# Nanobody design against archaeal ribonuclease P protein component 4

Target sequence: MPNYKKIAKRIAKSRIHYLFERATKTFPENRELANKYVDLARLYAQRVRIKIPKEWKRRICHKCKKFLYPSVNCRIRMQSRKGKGSHVSITCLDCGNVNRYYIKI

Starting nanobody (VHH) sequence: EVQLVESGGGLVQPGRSLTLSCAASGFTVRNKDTGWYRQAPGKQRELVAAIVLDATLYADSVKGRFTISRDNAKNSIYLQMNSLRPEDTALYYCAAGQLGDDDKTYWGQGTQVTVSS

Structure prediction before any mutation:
Amino acid sequence: MPNYKKIAKRIAKSRIHYLFERATKTFPENRELANKYVDLARLYAQRVRIKIPKEWKRRICHKCKKFLYPSVNCRIRMQSRKGKGSHVSITCLDCGNVNRYYIKI
Amino acid sequence: EVQLVESGGGLVQPGRSLTLSCAASGFTVRNKDTGWYRQAPGKQRELVAAIVLDATLYADSVKGRFTISRDNAKNSIYLQMNSLRPEDTALYYCAAGQLGDDDKTYWGQGTQVTVSS
């Protein structure tokens, strides 16, 4: 049987996922509430000492911690350079932070 | 076990259309980065189209002609290719995972698209 700590972390991951789903649905109509959902998800992760799932981590601006919603408060661009691989940049329009992700070939 | 299976390639005349499909098994495409790459003989593999954070991205050479989509219910990724040109001739690969850091990217076997008179 799994121990209660493993179960508690699994439940926390499920609740974090739910909060990001809610933030996604809420953001177009109420950005402030969507950001509160993200703040709560980060608090849950800190409380049980787990990391935000990778699929949601890139939806949080590294600098200002706001929820990133494409075409509204962030811009995503693809660049290709000779002699280098392609990369994707995610610019937070709230604070200007730019994150670059290199695409493996 | 994770698997991506492409289909829909073939030989077509310039100006015609093709739809490429990529069926995923062993993981879900929901909330994943997904993309289509192509490699022509003697050239480097290039990213053609991608879905990143639910936004669609296209290489300049295919903008307005190609459309990437994801169907979460069918766990599949599609590339609609319109107004095909001879320079679109390539082996097309489906890819899925997470862009960036150390995340694993899964690849399909590829499907050949040949655009010729």

The site on the target, ribonuclease P protein component 4, combines charged helical residues (E21, K54, E55, R58, R59) with hydrophobic strand residues (I76, M78, V88, I90, I103). The starting binder lays CDR2 across both surfaces, with support from CDR1, CDR3 and framework residue L47. Numbering is sequential along each chain and follows no antibody scheme.

All structures and outcomes here are computed rather than measured, so real binding may differ. Each candidate is made from, and compared with, the parent sequence, meaning the best design so far.

Candidate 1. The edit R30K changes a CDR1 arginine that forms a salt bridge with target E21. It appears to have no effect on predicted binding, and the parent sequence stays. K30 keeps the charge but makes no stable contact, which suggests that this salt bridge contributes little.

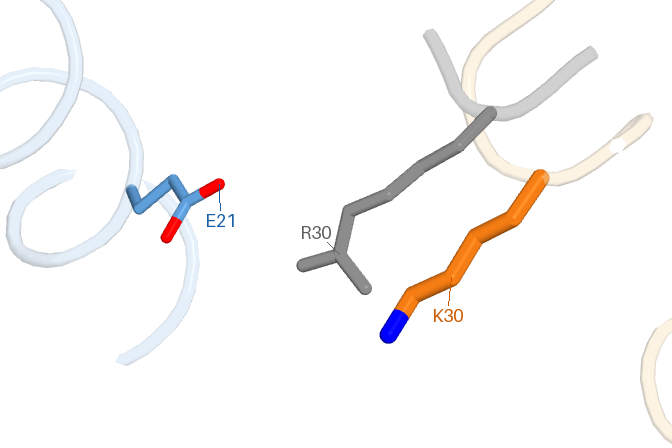
R30K near target E21, with the old side chain in gray, the new one in orange and the target in blue. The close-ups each come from a single predicted structure, whose polar contacts are dashed; a bond that most other predictions lack is treated as absent in the text.

Candidate 2. L53E replaces a CDR2 leucine that rests against target R58, R59, I76 and I90. The variant is predicted to bind less strongly than the parent sequence, and the edit is dropped. The binder can no longer be placed reliably. Two nearby arginines might seem to invite an acid, but their aliphatic stems and the isoleucines probably favor a nonpolar partner.

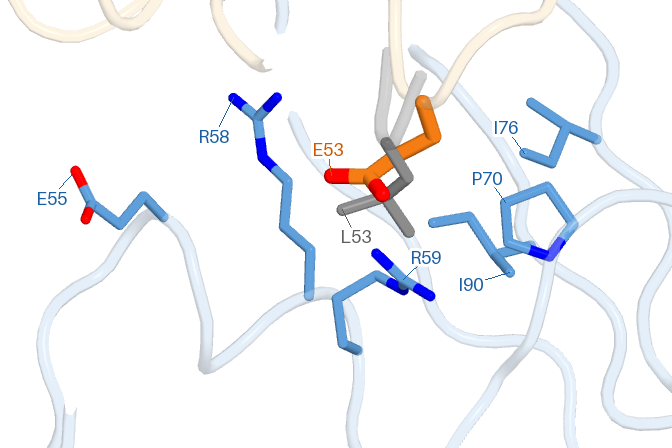
L53E among target R58, R59, I76 and I90.

Candidate 3. D54Y changes the CDR2 aspartate that forms a salt bridge with target R59. With this edit, the modelled complex seems more loosely bound, so D54 stays. No dependable binding arrangement emerges. Tyrosine is bulky and neutral, and losing the charge pair is a likely cause.

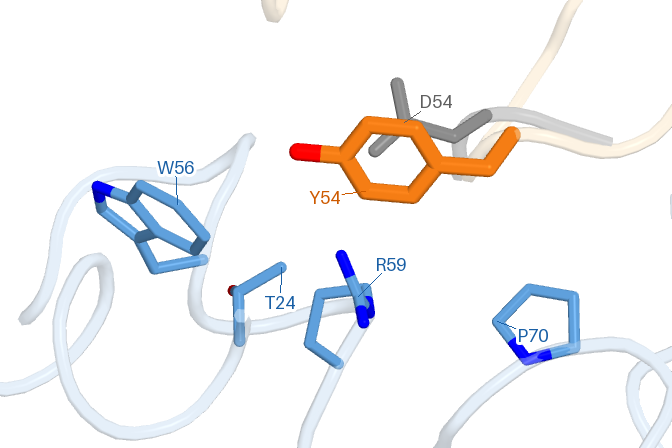
D54Y with target T24, W56, R59 and P70.

Candidate 4. V52I enlarges a CDR2 valine that only grazes target I76 and V88. The edit leaves the binder's predicted affinity about the same and is not adopted. I52 settles against target I103, but the extra hydrophobic contact apparently adds little.

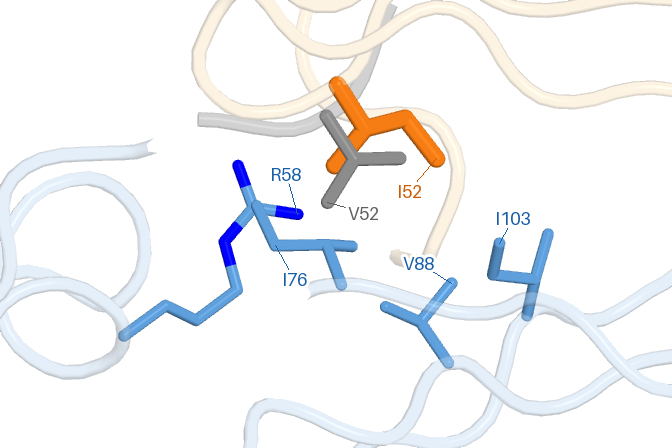
V52I with target R58, I76, V88 and I103.

Candidate 5. V52L puts leucine in place of the same valine, at the edge of target I76 and V88. It appears to impair binding in the model and is discarded. The binder's placement becomes uncertain. Since isoleucine is tolerated and equally large, shape probably matters: valine and isoleucine branch at the beta carbon, whereas leucine branches farther out.

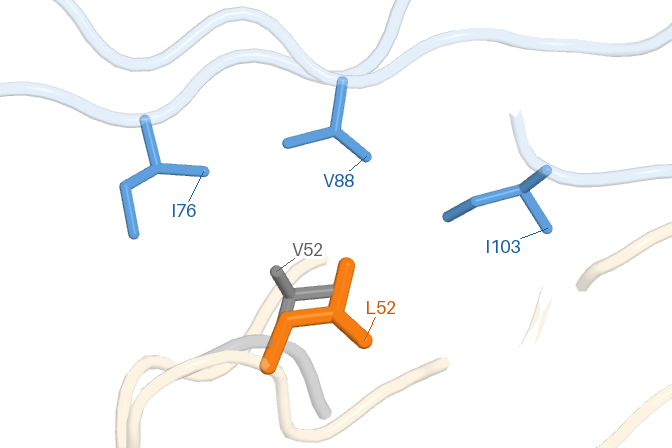
V52L beside target I76, V88 and I103.

Candidate 6. L53Q puts a neutral amide where the binder's leucine meets target R58, R59, I76 and I90. Computed binding is weaker than for the parent sequence, so L53 stays. The complex has no well-defined arrangement. Glutamine carries no charge, which suggests that polarity or the loss of leucine's shape is enough to disturb this spot.

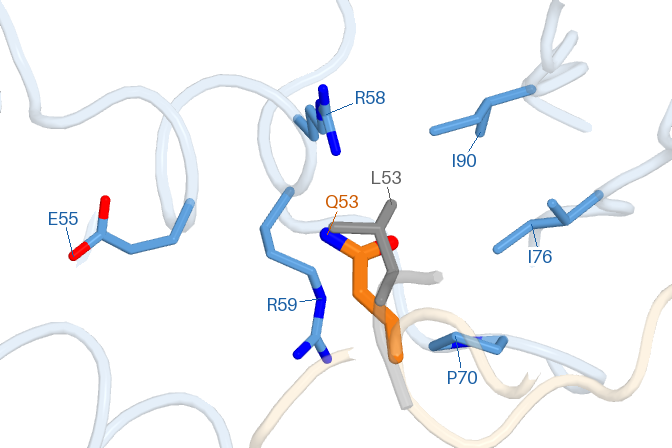
L53Q among target R58, R59, I76 and I90.

Candidate 7. L53D places a short acid at that CDR2 position, where leucine lies between the target's arginines and isoleucines. The predicted complex seems far more loosely bound, and the edit is dropped. Again the binder finds no reliable position. Aspartate offers even less nonpolar surface than glutamate or glutamine, which may explain the larger loss.

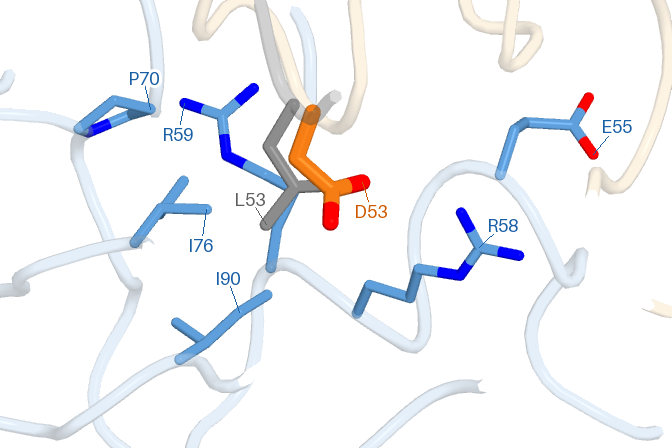
L53D among target R58, R59, I76 and I90.

Candidate 8. R30S and V52I come together, changing the arginine paired with target E21 and the valine that brushes target I76 and V88. They do not appreciably alter predicted affinity, and the parent sequence stays. S30 has no lasting contact, I52 lightly touches target R58, I76, V88 and I103, and binder L47 gains packing against target I103. The R30 salt bridge again looks dispensable.

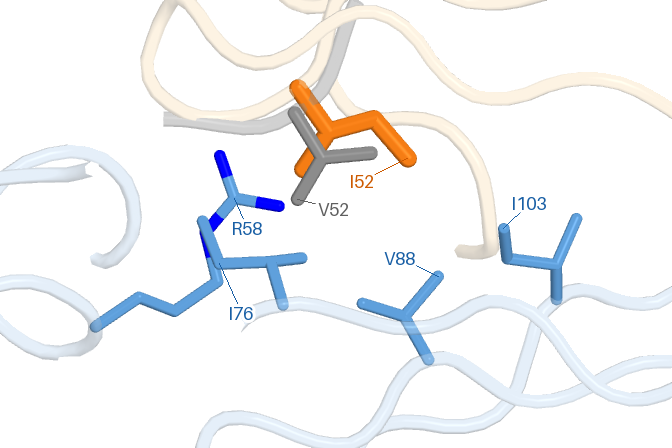
V52I with target R58, I76, V88 and I103 around it.

Candidate 9. N31G removes a CDR1 side chain in light contact with target H17, E21, E55 and W56. It appears to have no effect on computed binding and is not kept. G31 makes no steady contact, while binder L47 picks up target I103. The asparagine's glancing contacts probably count for little in this parent sequence.

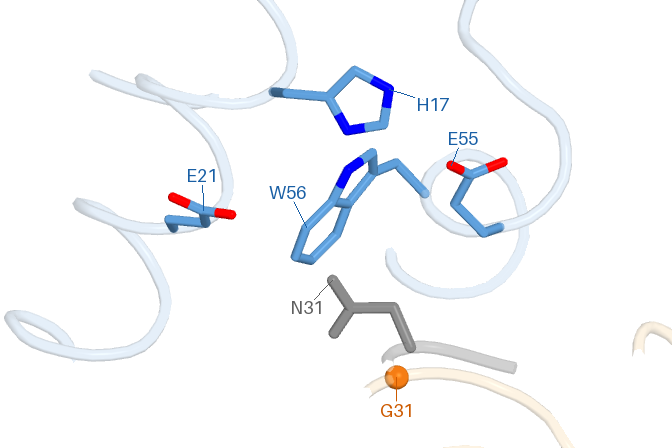
N31G near target H17, E21, E55 and W56.

Candidate 10. K104E reverses the charge of a binder CDR3 lysine that has no stable target contact. The variant is predicted to bind more strongly and becomes the parent sequence. E104 lies against target K54 and forms a salt bridge with it, and binder D101 gains a bridge to the same lysine. A more acidic CDR3 plausibly suits this basic part of the target.

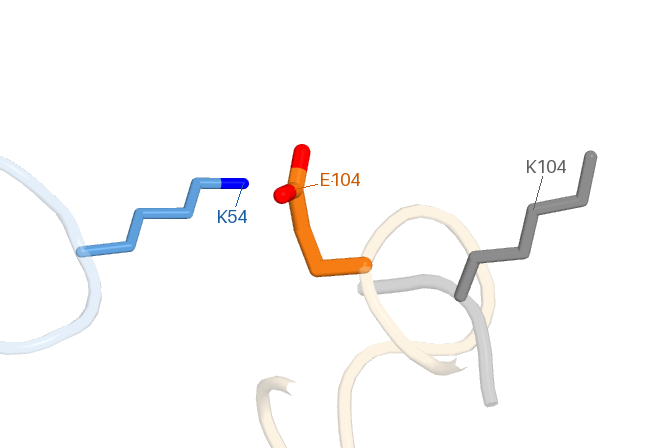
Binder edit K104E beside target K54.

Candidate 11. D33E lengthens the CDR1 acid that pairs with target R58. With this edit, the modelled complex seems more tightly bound, and E33 is carried forward with E104. The glutamate keeps the salt bridge and also packs against R58. Its extra methylene probably supplies the reach to lie along the arginine.

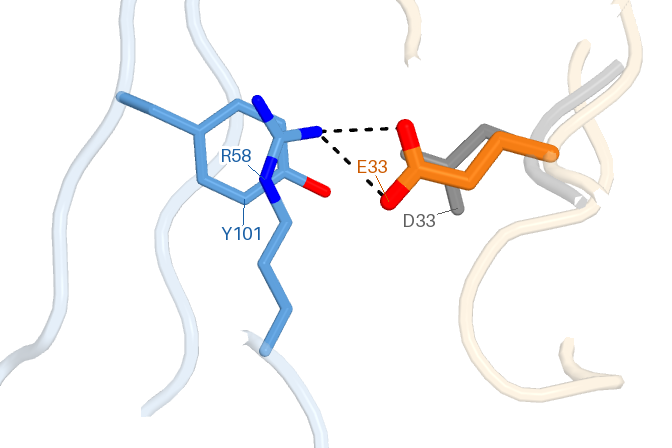
D33E with target R58 and Y101.

Candidate 12. L57W replaces a CDR2 leucine seated on target I76, M78 and V88. The edit greatly decreases predicted affinity and is dropped. W57 contacts target M78 and S80, and the binder shifts. Despite new hydrogen bonds elsewhere, binder E33, Y37 and Q44 lose their packing against target R58, I103 and I105, respectively. The indole is probably too large for the leucine's place on the strands.

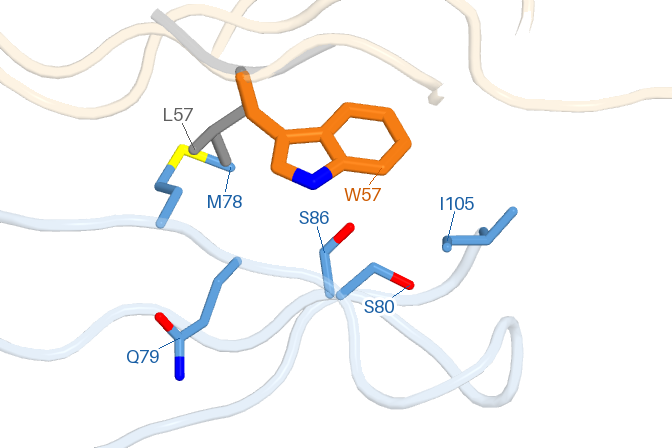
L57W near target M78, S80 and S86, with the old binder superimposed on the new pose.

Candidate 13. Q98D changes a CDR3 glutamine that hydrogen-bonds to the backbone of target K54 and packs against K54 and R58. It appears to impair modelled binding severely, so Q98 stays. D98 forms a salt bridge with target R58, but binder E33 loses its packing there and framework contacts rearrange. Aspartate is shorter and lacks the amide's hydrogen-bond donor, and it may also compete with E33 for the arginine.

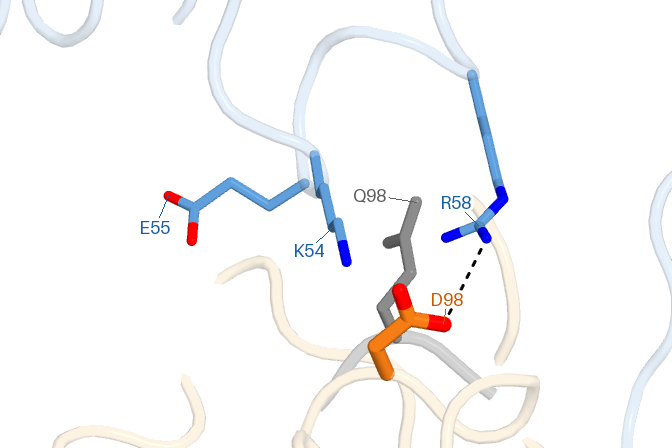
Q98D with target K54, E55 and R58.

Candidate 14. V52I and T56P both fall in CDR2, where the valine just reaches target I76 and the threonine has no steady contact. Predicted binding is stronger than for the parent sequence, and both edits are carried forward. I52 packs against target V88, P56 has no stable partner, and binder Y37 loses its packing against target I103. Proline may stiffen the loop. V52I alone is neutral in an earlier parent sequence, but T56P is never tried alone, so the gain belongs to the pair.

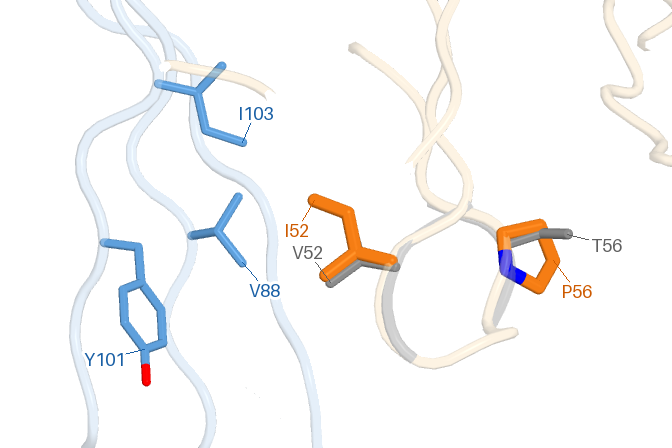
V52I and T56P with target V88, Y101 and I103.

Candidate 15. N31L and E33R alter CDR1, where N31 now hydrogen-bonds to target E21 and rests on W56, and E33 packs and pairs with target R58. The computed complex seems more loosely bound, and neither edit is kept. L31 contacts target E55 and W56, and R33 contacts target I103. Some contacts form elsewhere, but target K54 loses its polar links to binder Q98 and D101. Replacing R58's acidic partner with a positive charge is a likely cause, though the edits are not separated.

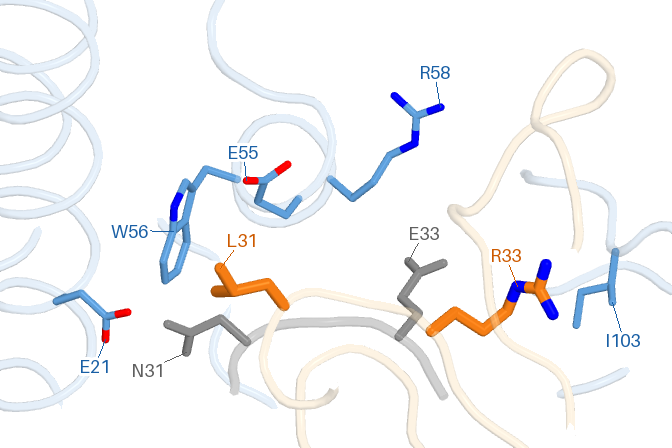
N31L and E33R with target E21, E55, W56, R58 and I103.

Candidate 16. L99H replaces a CDR3 leucine whose side chain lies on target I103 and whose backbone hydrogen-bonds to target R58. The edit sharply decreases expected affinity and is discarded. H99 keeps neither interaction and only skims target E55. The polar ring probably cannot supply the hydrophobic contact that holds this part of the loop in place.

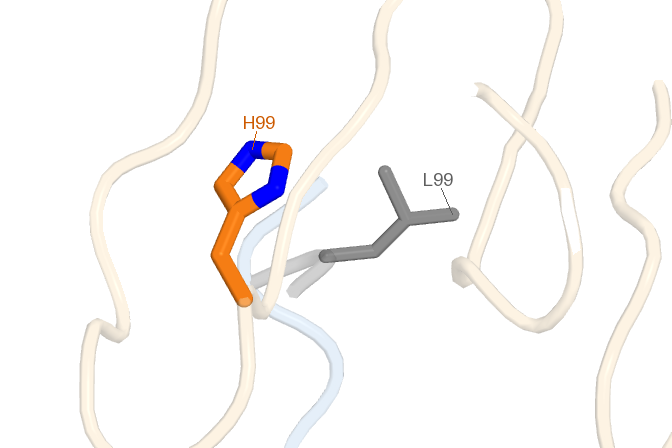
L99H with the old binder superimposed on the new pose and no target residue near enough to draw.

Candidate 17. D101F changes a CDR3 aspartate that forms a salt bridge with target K54. It appears to impair predicted binding, so D101 stays. F101 makes only faint contact with target K54 and R58. Binder L57 gains contact with target R77, while binder N31 loses its hydrogen bond to target E21. The ring seemingly finds too little packing to replace the charge pair.

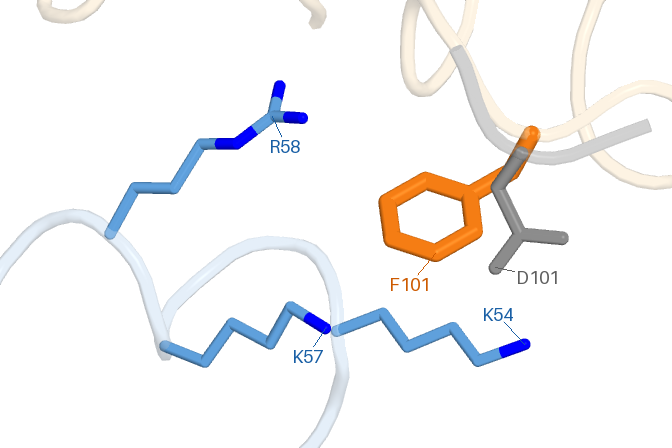
D101F near target K54, K57 and R58.

Candidate 18. L99E puts an acid in place of the CDR3 leucine that contacts target I103 and R58. The variant is predicted to bind far less strongly than the parent sequence and is set aside. E99 sits near the like-charged target E55, and binder Q98 loses its hold on target K54. As with histidine, losing the hydrophobic anchor is the likely problem, here perhaps compounded by repulsion.

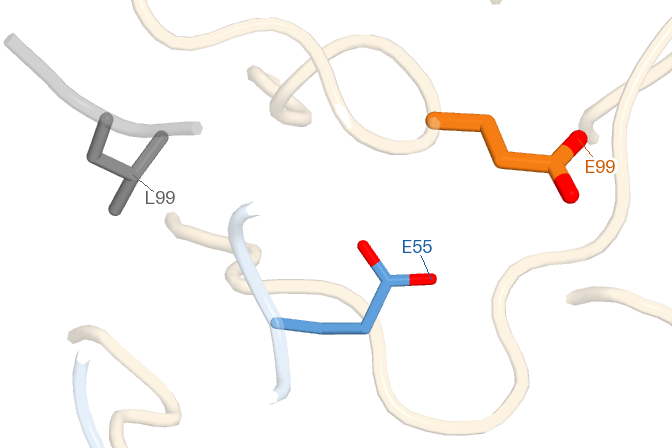
L99E near target E55, with the old binder superimposed on the new pose.

Candidate 19. L57Y and G100E change the CDR2 leucine on target I76, M78 and V88 and a CDR3 glycine that grazes target Y102, I103 and K104. The modelled complex seems far more loosely bound, and both edits are dropped. The binder docks differently: Y57 meets target I7, while E100 forms a salt bridge with target R47 and hydrogen-bonds through its backbone to target R49. An aromatic ring may again fit poorly at position 57, but losing glycine's flexibility could also contribute.

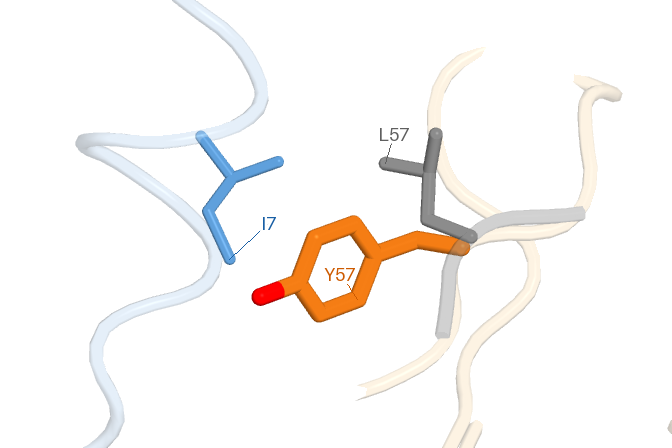
L57Y near target I7, with the old binder superimposed on the new pose.

The best design overall is candidate 14, which carries D33E, V52I, T56P and K104E. It is predicted to bind far better than the starting nanobody, with moderate confidence in the modelled interface.

Final sequence: EVQLVESGGGLVQPGRSLTLSCAASGFTVRNKETGWYRQAPGKQRELVAAIILDAPLYADSVKGRFTISRDNAKNSIYLQMNSLRPEDTALYYCAAGQLGDDDETYWGQGTQVTVSS

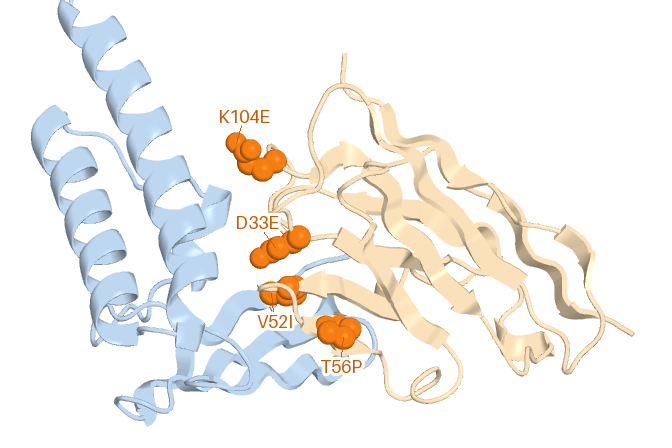
The final complex, with the target in pale blue, the binder in pale orange and side chains that differ from the start as orange spheres.

The predictions favor a binder with an aliphatic center: L53 against target R58, R59, P70, I76 and I90, L57 on target I76, M78 and V88, and L99 on target I103. Framework L47 adds packing on the same strands. Binder position 52 suits a beta-branched residue, with the best result coming from isoleucine together with P56.

Around that center, the predictions favor acids facing the target's basic residues: binder E33 for target R58, binder D54 for target R59, and binder D101 for target K54, whose backbone also engages binder Q98. Glutamate is preferred to lysine at binder position 104, perhaps for its overall charge, since its direct salt bridge is not among the final contacts. Binder K32 and D102 pair with target E55 and K104, respectively, but are never varied.

Binder positions 30 and 31 tolerate the edits tried in the starting sequence. The predictions disfavor polar or charged residues at 53 and 99, leucine at 52, large aromatics at 57, and loss of the acids at 54, 101 and probably 33. Even on this basic target, they disfavor an added acid that replaces a packed leucine or Q98.